# Changes to an antibody Fv at the surface of a RelE/StbE toxin

Target, an addiction module toxin of the RelE/StbE family: MRIITRGSLRDFWEKHPDAEQELKYWYEKMKRSEYQTANEVVVDNPRTDTVGNNRIVFNICRNRYRLIALFRSRLQRVYIRFIGTHKEYDRITDIRNI

Starting Fv: VH: QVQLVQSGAEVKKPGASVKVSCKASGYTFTDYYMHWVRQAPGQGLEWMGYINPKNGFTNYHQNFKDRVTMTRDTSISTAYMELSRLRSDDTAVYYCARALFKFFGLGDFDPWGQGTTVTVSS VL: DIVMSQSPSSLSASVGDRVTITCKSSQSLYDDIFLRNSLAWYQQKPGKSPKLLIYWASTRASGVPDRFSGSGSGTDFTLTISSLQPEDFATYYCQQDEDGITFGQGTKLEIK

Backbone model:
Amino acid sequence: MRIITRGSLRDFWEKHPDAEQELKYWYEKMKRSEYQTANEVVVDNPRTDTVGNNRIVFNICRNRYRLIALFRSRLQRVYIRFIGTHKEYDRITDIRNI
Amino acid sequence: QVQLVQSGAEVKKPGASVKVSCKASGYTFTDYYMHWVRQAPGQGLEWMGYINPKNGFTNYHQNFKDRVTMTRDTSISTAYMELSRLRSDDTAVYYCARALFKFFGLGDFDPWGQGTTVTVSS
Amino acid sequence: DIVMSQSPSSLSASVGDRVTITCKSSQSLYDDIFLRNSLAWYQQKPGKSPKLLIYWASTRASGVPDRFSGSGSGTDFTLTISSLQPEDFATYYCQQDEDGITFGQGTKLEIK
């Protein structure tokens, strides 16, 4: 799948160097995968939650960080909607529309 | 010591199916994606798809989607590729190939199995 | 789909020669996250399975002799054998994994 906008991964790990290796792994796995449904994503990625409206939350670095991705499976695209600390994630008011 | 050992050569008639096995040894089978690549006589390499052996998730090239099934048995560290509705242009050597890196799924293949010759003739 | 075009289709050379094989992709293979190109080279001897030579355009795989080198970036890539040996008689394939997986059509290297 094509990842949009992957520059936000680099921006985040420049501020949080401990996330770099796991975010690069996440990027490689999404890039090389061809998921057709949200269920396929959850089955293939055990540390995830669905939150509605094709958004999936990934736990990064043992829950220190959260990544929210929007999956457009028909387009084979993954949109990074959020990357942040657990505190920043908890302040999201409408996760289904982020 | 990392090895992929495939099942023996097969001769099939058009319309039949073939199932090729690939037994892995010398590494943790569930940590590396397994790919299948074929090569028709005198031709280049054609990627067919992969399986994630940890969960059985598969991804097939669109040219094979309606005829190929990839499975695995983690208890014996073995991957399988089954191709149905065979036709003469499916005559090829079929390879299993392991992804070089853990958890990546695509790309650089090391090692390759020895290949399984499948001949489809009337 | 990314198309991979190799040249030449075949090549004859003598032991000790420097050999150059090229591979062109229809799209850039550069990954700006890892700062590398998603390009591999394989060697296939007659009757044998392919062997990985080079990955990430320029990194030699384990056990590959120093006479094999890869170079290039973006859409244009080169495999070089600095001093050809008799065991280097083979067909060589490039492969991209930037978007799906595709192989070049191969370059057959023959010893004169």

The site is mostly helical. It takes in Arg6, Gly7, Arg10 and Trp13; a helix bearing Lys24, Tyr25, Tyr27, Glu28, Lys29, Lys31 and Arg32; the loop from Ser33 to Tyr35; and Glu40, Val43 and Asp44.

Antibody residues carry H: or L: for the heavy or light chain, and target residues have no prefix. Numbering runs sequentially along each chain. Every structure and binding outcome here is computed, with nothing measured. Each variant is built on the best design so far and compared with it.

## H:F104L and H:G105P

With H:F104L and H:G105P in CDR-H3, predicted affinity is far higher. The starting Fv cannot be placed reliably on the target, whereas H:Leu104 now rests against Tyr25, Glu28 and Lys29, and H:Pro105 grazes Arg32. Leucine may fit this helix face better, and proline may stiffen the loop, but their effects are not separated. Both changes are kept.

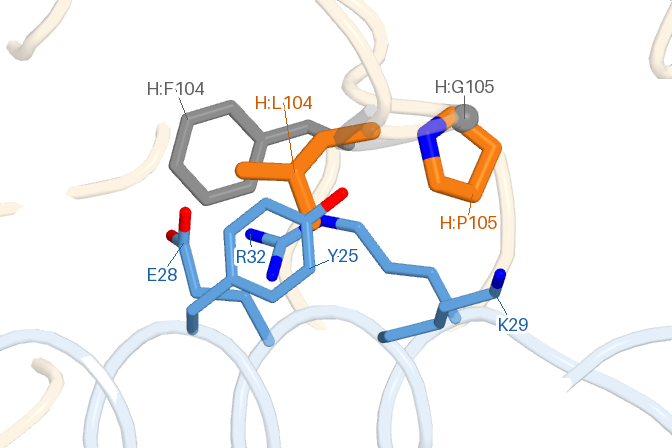
H:F104L and H:G105P, with old side chains gray, new ones orange, and target Tyr25, Glu28, Lys29 and Arg32 blue. In every panel, a dashed line is a polar contact in that particular model; some don't hold up in repeat predictions, and the text doesn't count them.

## H:F57Y

The CDR-H2 change H:F57Y is favored by the calculation. The ring still lies against Tyr35, Glu40 and Asp44, and the tyrosine adds a hydrogen bond to the Glu34 backbone. Nearby, H:Asn55 gains contact with Val43, and H:Asn59 bonds to the Arg32 backbone. The hydroxyl plausibly anchors a ring that already fits, and the change carries forward.

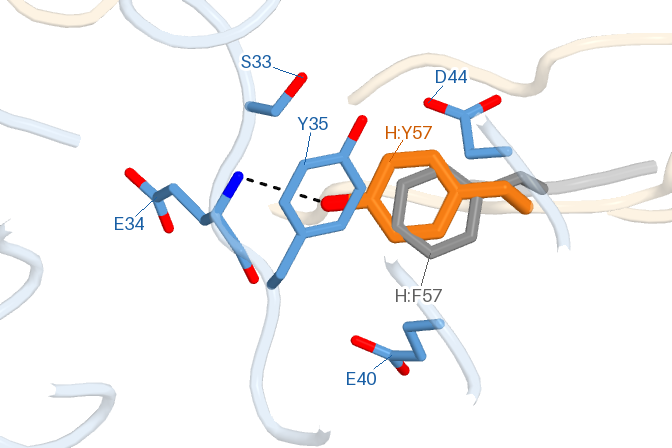
H:F57Y with target Glu34, Tyr35, Glu40 and Asp44.

## H:N59K, L:D31F and L:F34K

Combining H:N59K, L:D31F and L:F34K gives a far poorer predicted binder. H:Lys59 loses the bond to the Arg32 backbone. In CDR-L1, L:Phe31 touches Arg6 and Tyr27 but gives up the aspartate's salt bridge to Lys31 and hydrogen bond to Tyr27. L:Lys34 pairs with Glu28, yet leaves Lys24 and Tyr27 and brings positive charge near Lys31 and Arg32. These costs probably outweigh the new ion pair.

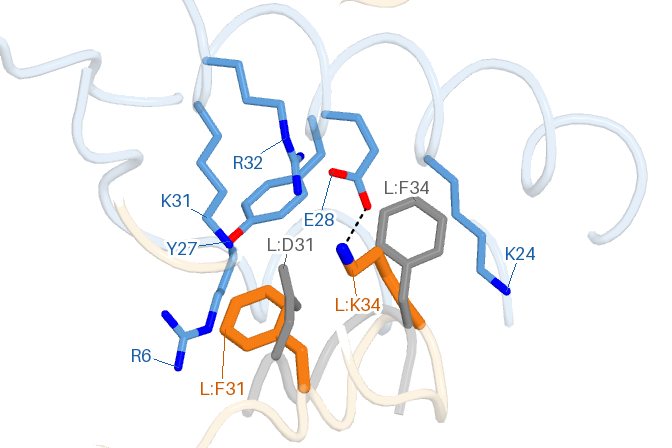
L:F34K and L:D31F among target Arg6, Lys24, Tyr27, Glu28, Lys31 and Arg32.

## H:N52K, H:N59D and L:R36N

The variant with H:N52K, H:N59D and L:R36N underperforms badly in silico. The replaced residues supply hydrogen bonds to Asp44 and the Arg32 backbone and a salt bridge to Glu28, respectively. Losing these, or placing an acid near Glu34, could be responsible, but the new complex is too uncertain for its contacts to be read.

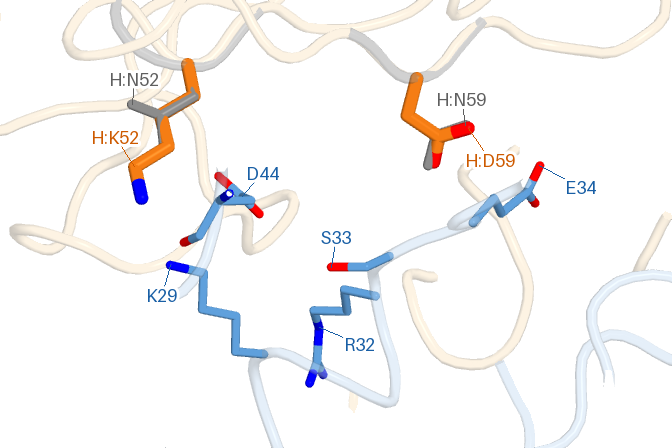
H:N52K and H:N59D laid onto the earlier design's pose, with target Arg32, Glu34 and Asp44.

## H:L104V, H:P105N and L:T59N

Predicted affinity is lower with H:L104V, H:P105N and L:T59N. The shorter H:Val104 keeps Tyr25 and Glu28 but no longer reaches Lys29. H:Asn105 leans on Arg32, and H:Lys65 gains a salt bridge to Glu34, while position L:59 in CDR-L2 makes no lasting contact in either form. Reduced packing and a looser CDR-H3 are possible causes.

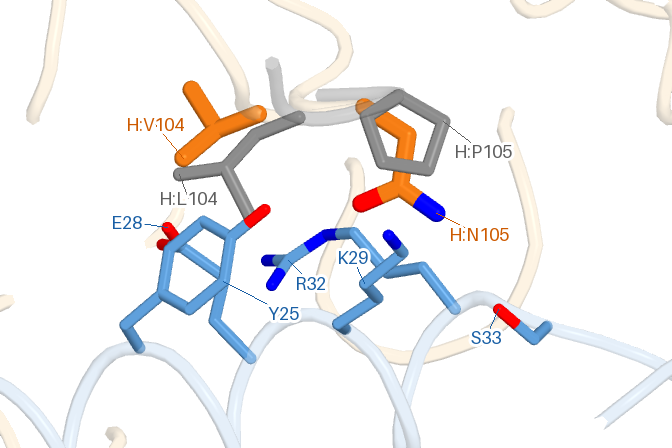
H:L104V and H:P105N facing target Tyr25, Glu28, Lys29 and Arg32.

## L:D31E

L:D31E leaves predicted affinity about the same. Glutamate preserves the interactions with Tyr27 and Lys31 and adds a salt bridge to Arg6, while H:Lys65 pairs with Glu34. The extra pairs bring no evident benefit, and either acid seems to suit this basic patch. Aspartate stays.

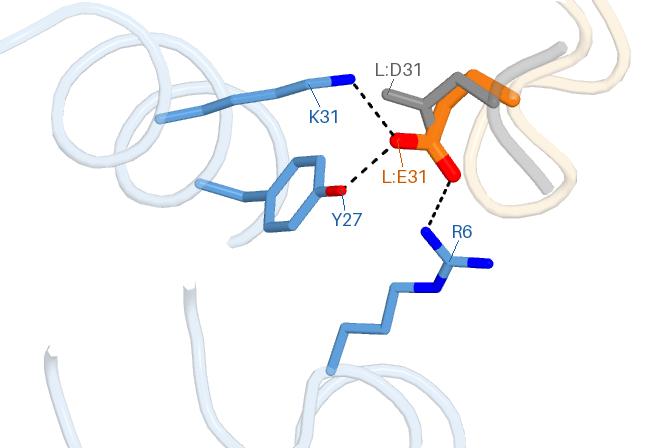
L:D31E with target Arg6, Tyr27 and Lys31.

## L:Q27E

The calculation is essentially indifferent to L:Q27E. Neither side chain at this CDR-L1 position holds a steady contact with the target, so the added charge presumably has little to act on. The change is not kept.

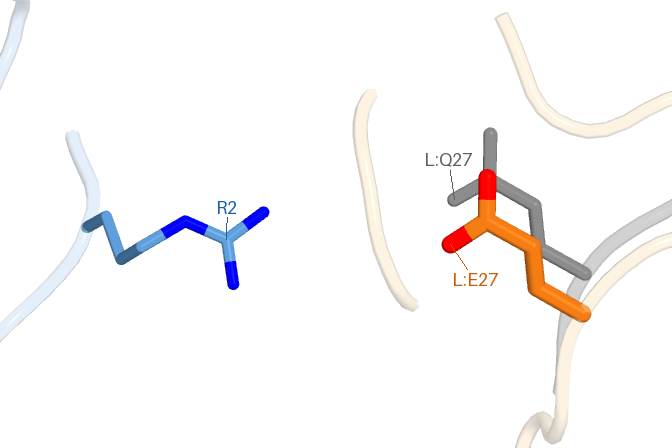
L:Q27E shown with target Arg2.

## H:P105W, L:I33M and L:F34N

Together, H:P105W, L:I33M and L:F34N come out far behind in the prediction. H:Trp105 spreads over Glu28, Lys29 and Arg32, and L:Met33 adds Leu9 to the isoleucine's contacts with Arg6, Trp13 and Tyr27. However, L:Asn34 trades packing across Lys24, Tyr27 and Glu28 for a hydrogen bond to Glu28. H:Tyr57 also loses Glu40, and H:Leu104 loses Lys29. Lost nonpolar cover and crowding by tryptophan may both contribute.

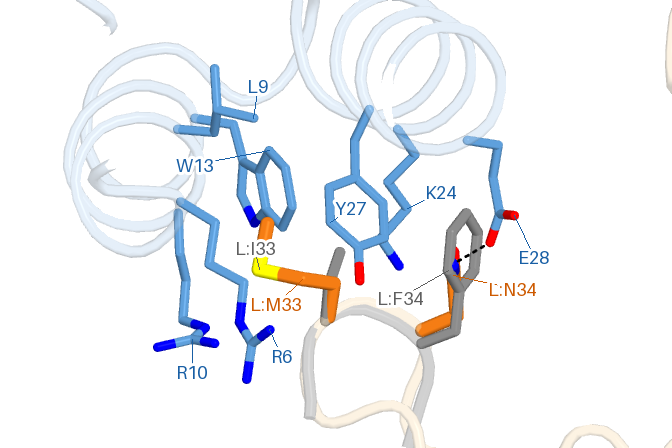
L:I33M and L:F34N with target Arg6, Leu9, Trp13, Lys24, Tyr27 and Glu28.

## H:Y33F, H:Y50K and H:F103Y

The calculation disfavors H:Y33F, H:Y50K and H:F103Y as a set. Position H:33 in CDR-H1 remains marginal, and H:Lys50 preserves the tyrosine's bond to the Arg32 backbone. H:Tyr103 only brushes Lys29, abandoning the phenylalanine's packing and backbone hydrogen bond with Tyr25. H:Asn59 loses its bond to Arg32 too. New bonds from H:Tyr57 to the Tyr35 backbone and from L:Ser38 to Arg32 apparently do not compensate.

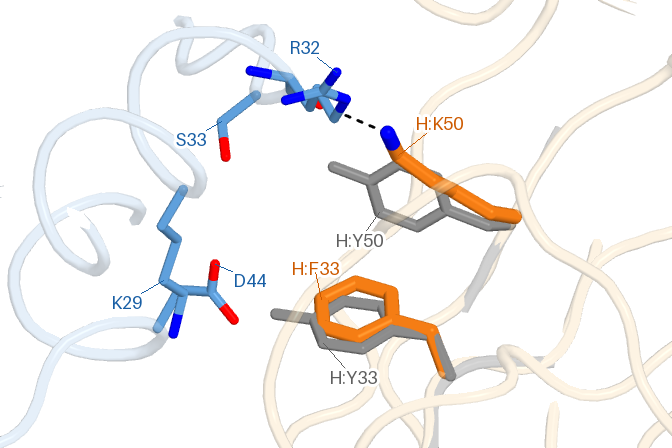
H:Y50K and H:Y33F with target Lys29, Arg32 and Asp44.

## L:D31W and L:E98Q

Pairing L:D31W with L:E98Q makes predicted affinity much lower. L:Trp31 leaves Tyr27 and Lys31 for Glu28 and Arg32, and L:Arg36 loses its salt bridge to Glu28. In CDR-L3, L:Gln98 holds Lys31 by hydrogen bonding in place of a salt bridge. Lys31 is thus deprived of its acidic partners, a plausible cost, although this variant alone cannot divide the blame.

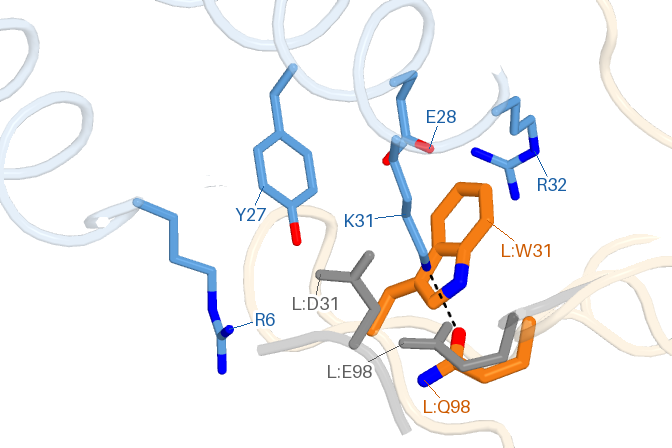
L:D31W and L:E98Q with target Tyr27, Glu28, Lys31 and Arg32.

## L:D31W

On its own, L:D31W is strongly disfavored by the calculation. Tryptophan lies against Arg6, Tyr27 and Lys31 without the aspartate's salt bridge or hydrogen bond. L:Asp32 also loses its backbone bond to Arg10, L:Ile33 leaves Tyr27, and H:Leu104 leaves Glu28. This change suffices for a large penalty, probably through both lost charge and added bulk.

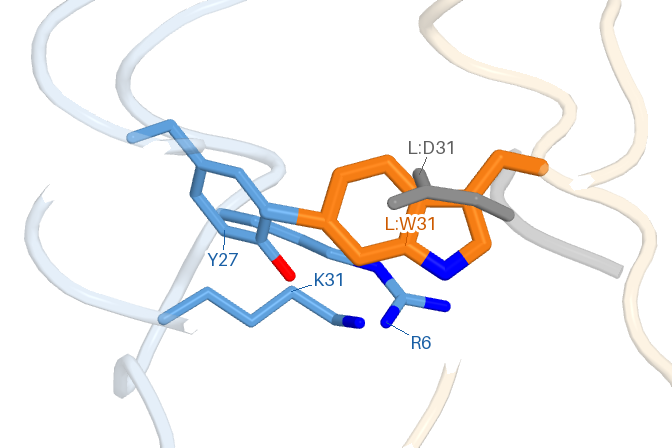
L:D31W beside target Arg6, Tyr27 and Lys31.

## H:N55L and H:L104T

H:N55L with H:L104T yields a much poorer predicted binder. No dependable placement emerges, so only the old contacts offer clues. A leucine side chain cannot reproduce the hydrogen bonds of H:Asn55 to Asp44 and the Val43 backbone, and the small, polar H:Thr104 may cover Tyr25, Glu28 and Lys29 poorly.

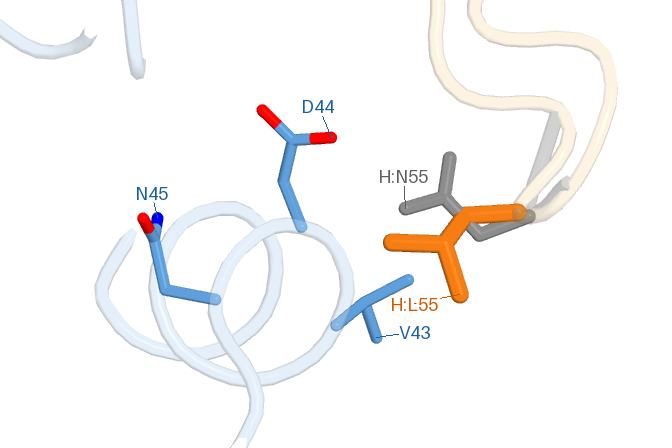
H:N55L superimposed on the earlier design's pose, with target Val43, Asp44 and Asn45.

## L:E98Q

L:E98Q alone comes out roughly level in the prediction. A hydrogen bond to Lys31 replaces the salt bridge and appears to be enough. This points to L:D31W as the main liability in the earlier pairing. The best design so far retains glutamate.

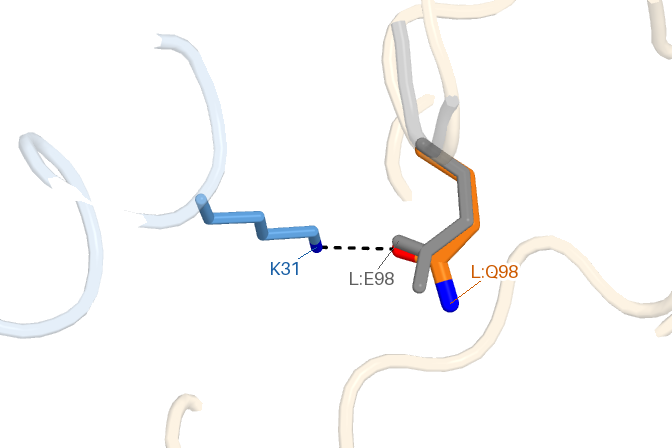
L:E98Q next to target Lys31.

## L:I33Y

In silico, L:I33Y underperforms by a wide margin. Tyrosine keeps the contacts with Arg6, Trp13 and Tyr27, adds packing against Arg10, and forms hydrogen bonds with Arg10 and the Arg6 backbone. L:Asp31 gains a salt bridge to Arg6 but stops packing against Tyr27. These mostly richer contacts do not explain the result.

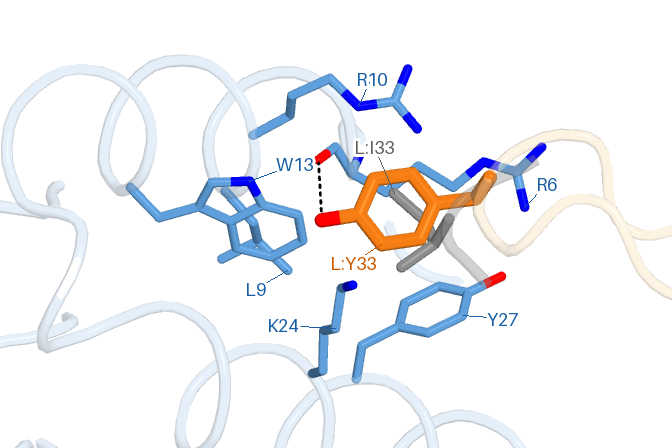
L:I33Y among target Arg6, Arg10, Trp13 and Tyr27.

## H:F103G and H:P105G

Predicted affinity is far lower with H:F103G and H:P105G. H:Gly103 keeps the backbone hydrogen bond to Tyr25 but has no ring to set against it, while H:Gly105, like proline, only skims Arg32. Missing packing and a more flexible loop are both reasonable explanations.

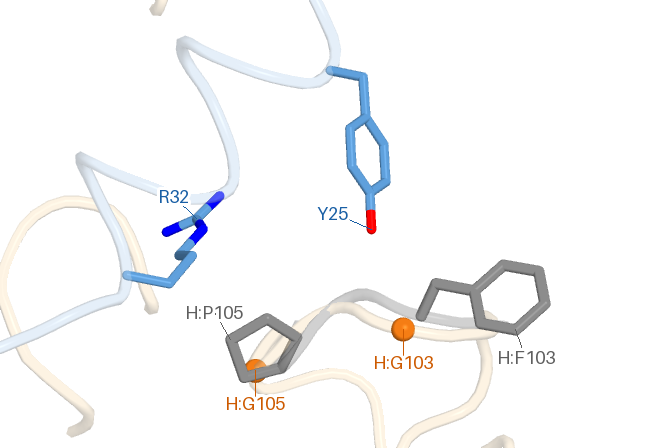
H:F103G and H:P105G with target Tyr25 and Arg32.

## H:N55S, H:L104M and L:F34L

The variant carrying H:N55S, H:L104M and L:F34L comes out ahead in the prediction. H:Ser55 drops the bond to the Val43 backbone but keeps the one to Asp44 and sits against both residues. H:Met104 covers Tyr25 and Glu28 without Lys29, so losing Lys29 is unlikely by itself to explain the valine variant. L:Leu34 retains the phenylalanine's partners. Elsewhere, H:Tyr57 gains a bond to the Tyr35 backbone, and L:Asp31 pairs with Arg6. The interface may settle more comfortably, though no single change can be credited. All three are kept.

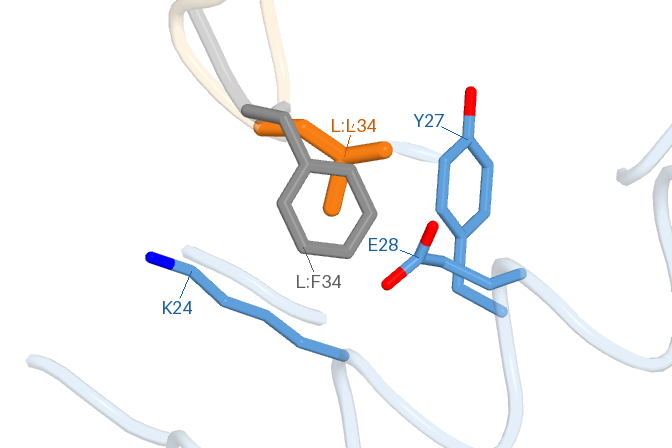
L:F34L against target Lys24, Tyr27 and Glu28.

## The resulting design

The best design overall carries H:N55S, H:F57Y, H:F104M, H:G105P and L:F34L. It is a far better predicted binder than the start, with a confidently modelled interface.

Final Fv: VH: QVQLVQSGAEVKKPGASVKVSCKASGYTFTDYYMHWVRQAPGQGLEWMGYINPKSGYTNYHQNFKDRVTMTRDTSISTAYMELSRLRSDDTAVYYCARALFKFMPLGDFDPWGQGTTVTVSS VL: DIVMSQSPSSLSASVGDRVTITCKSSQSLYDDILLRNSLAWYQQKPGKSPKLLIYWASTRASGVPDRFSGSGSGTDFTLTISSLQPEDFATYYCQQDEDGITFGQGTKLEIK

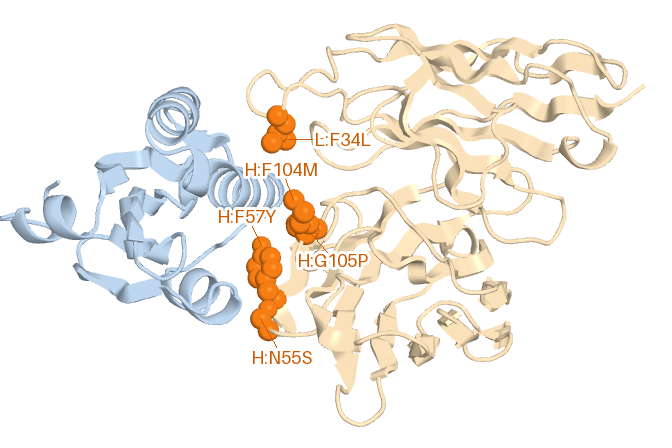
The final complex, with the target pale blue, the Fv pale orange and side chains that differ from the start as orange spheres.

## What the predictions favor

On the central helix, the predictions favor a nonpolar CDR-H3: phenylalanine at H:103 against Tyr25, leucine or methionine at H:104 over Tyr25 and Glu28, and proline at H:105 beside Arg32. L:34 likewise does best as leucine or phenylalanine, spanning Lys24, Tyr27 and Glu28. These preferences all come from combined changes. H:Leu106 and L:Asp97, never varied, also engage Arg32, while L:Arg36 pairs with Glu28.

From Arg32 to Asp44, the favored designs rely on neutral hydrogen-bonding side chains in CDR-H2. Tyrosine at H:57 has the clearest support, accompanied by H:Tyr50, H:Asn52, H:Asn59 and a small polar residue at H:55. Around Arg6, Tyr27 and Lys31, the calculation prefers either acid at L:31 and isoleucine over tyrosine at L:33, while L:98 accepts glutamate or glutamine.

The predictions argue most directly against large aromatics at L:31 and L:33, even where they add contacts. More tentatively, they disfavor polar residues at L:34, new charges in CDR-H2, short branched side chains at H:104, and glycine at H:103 and H:105.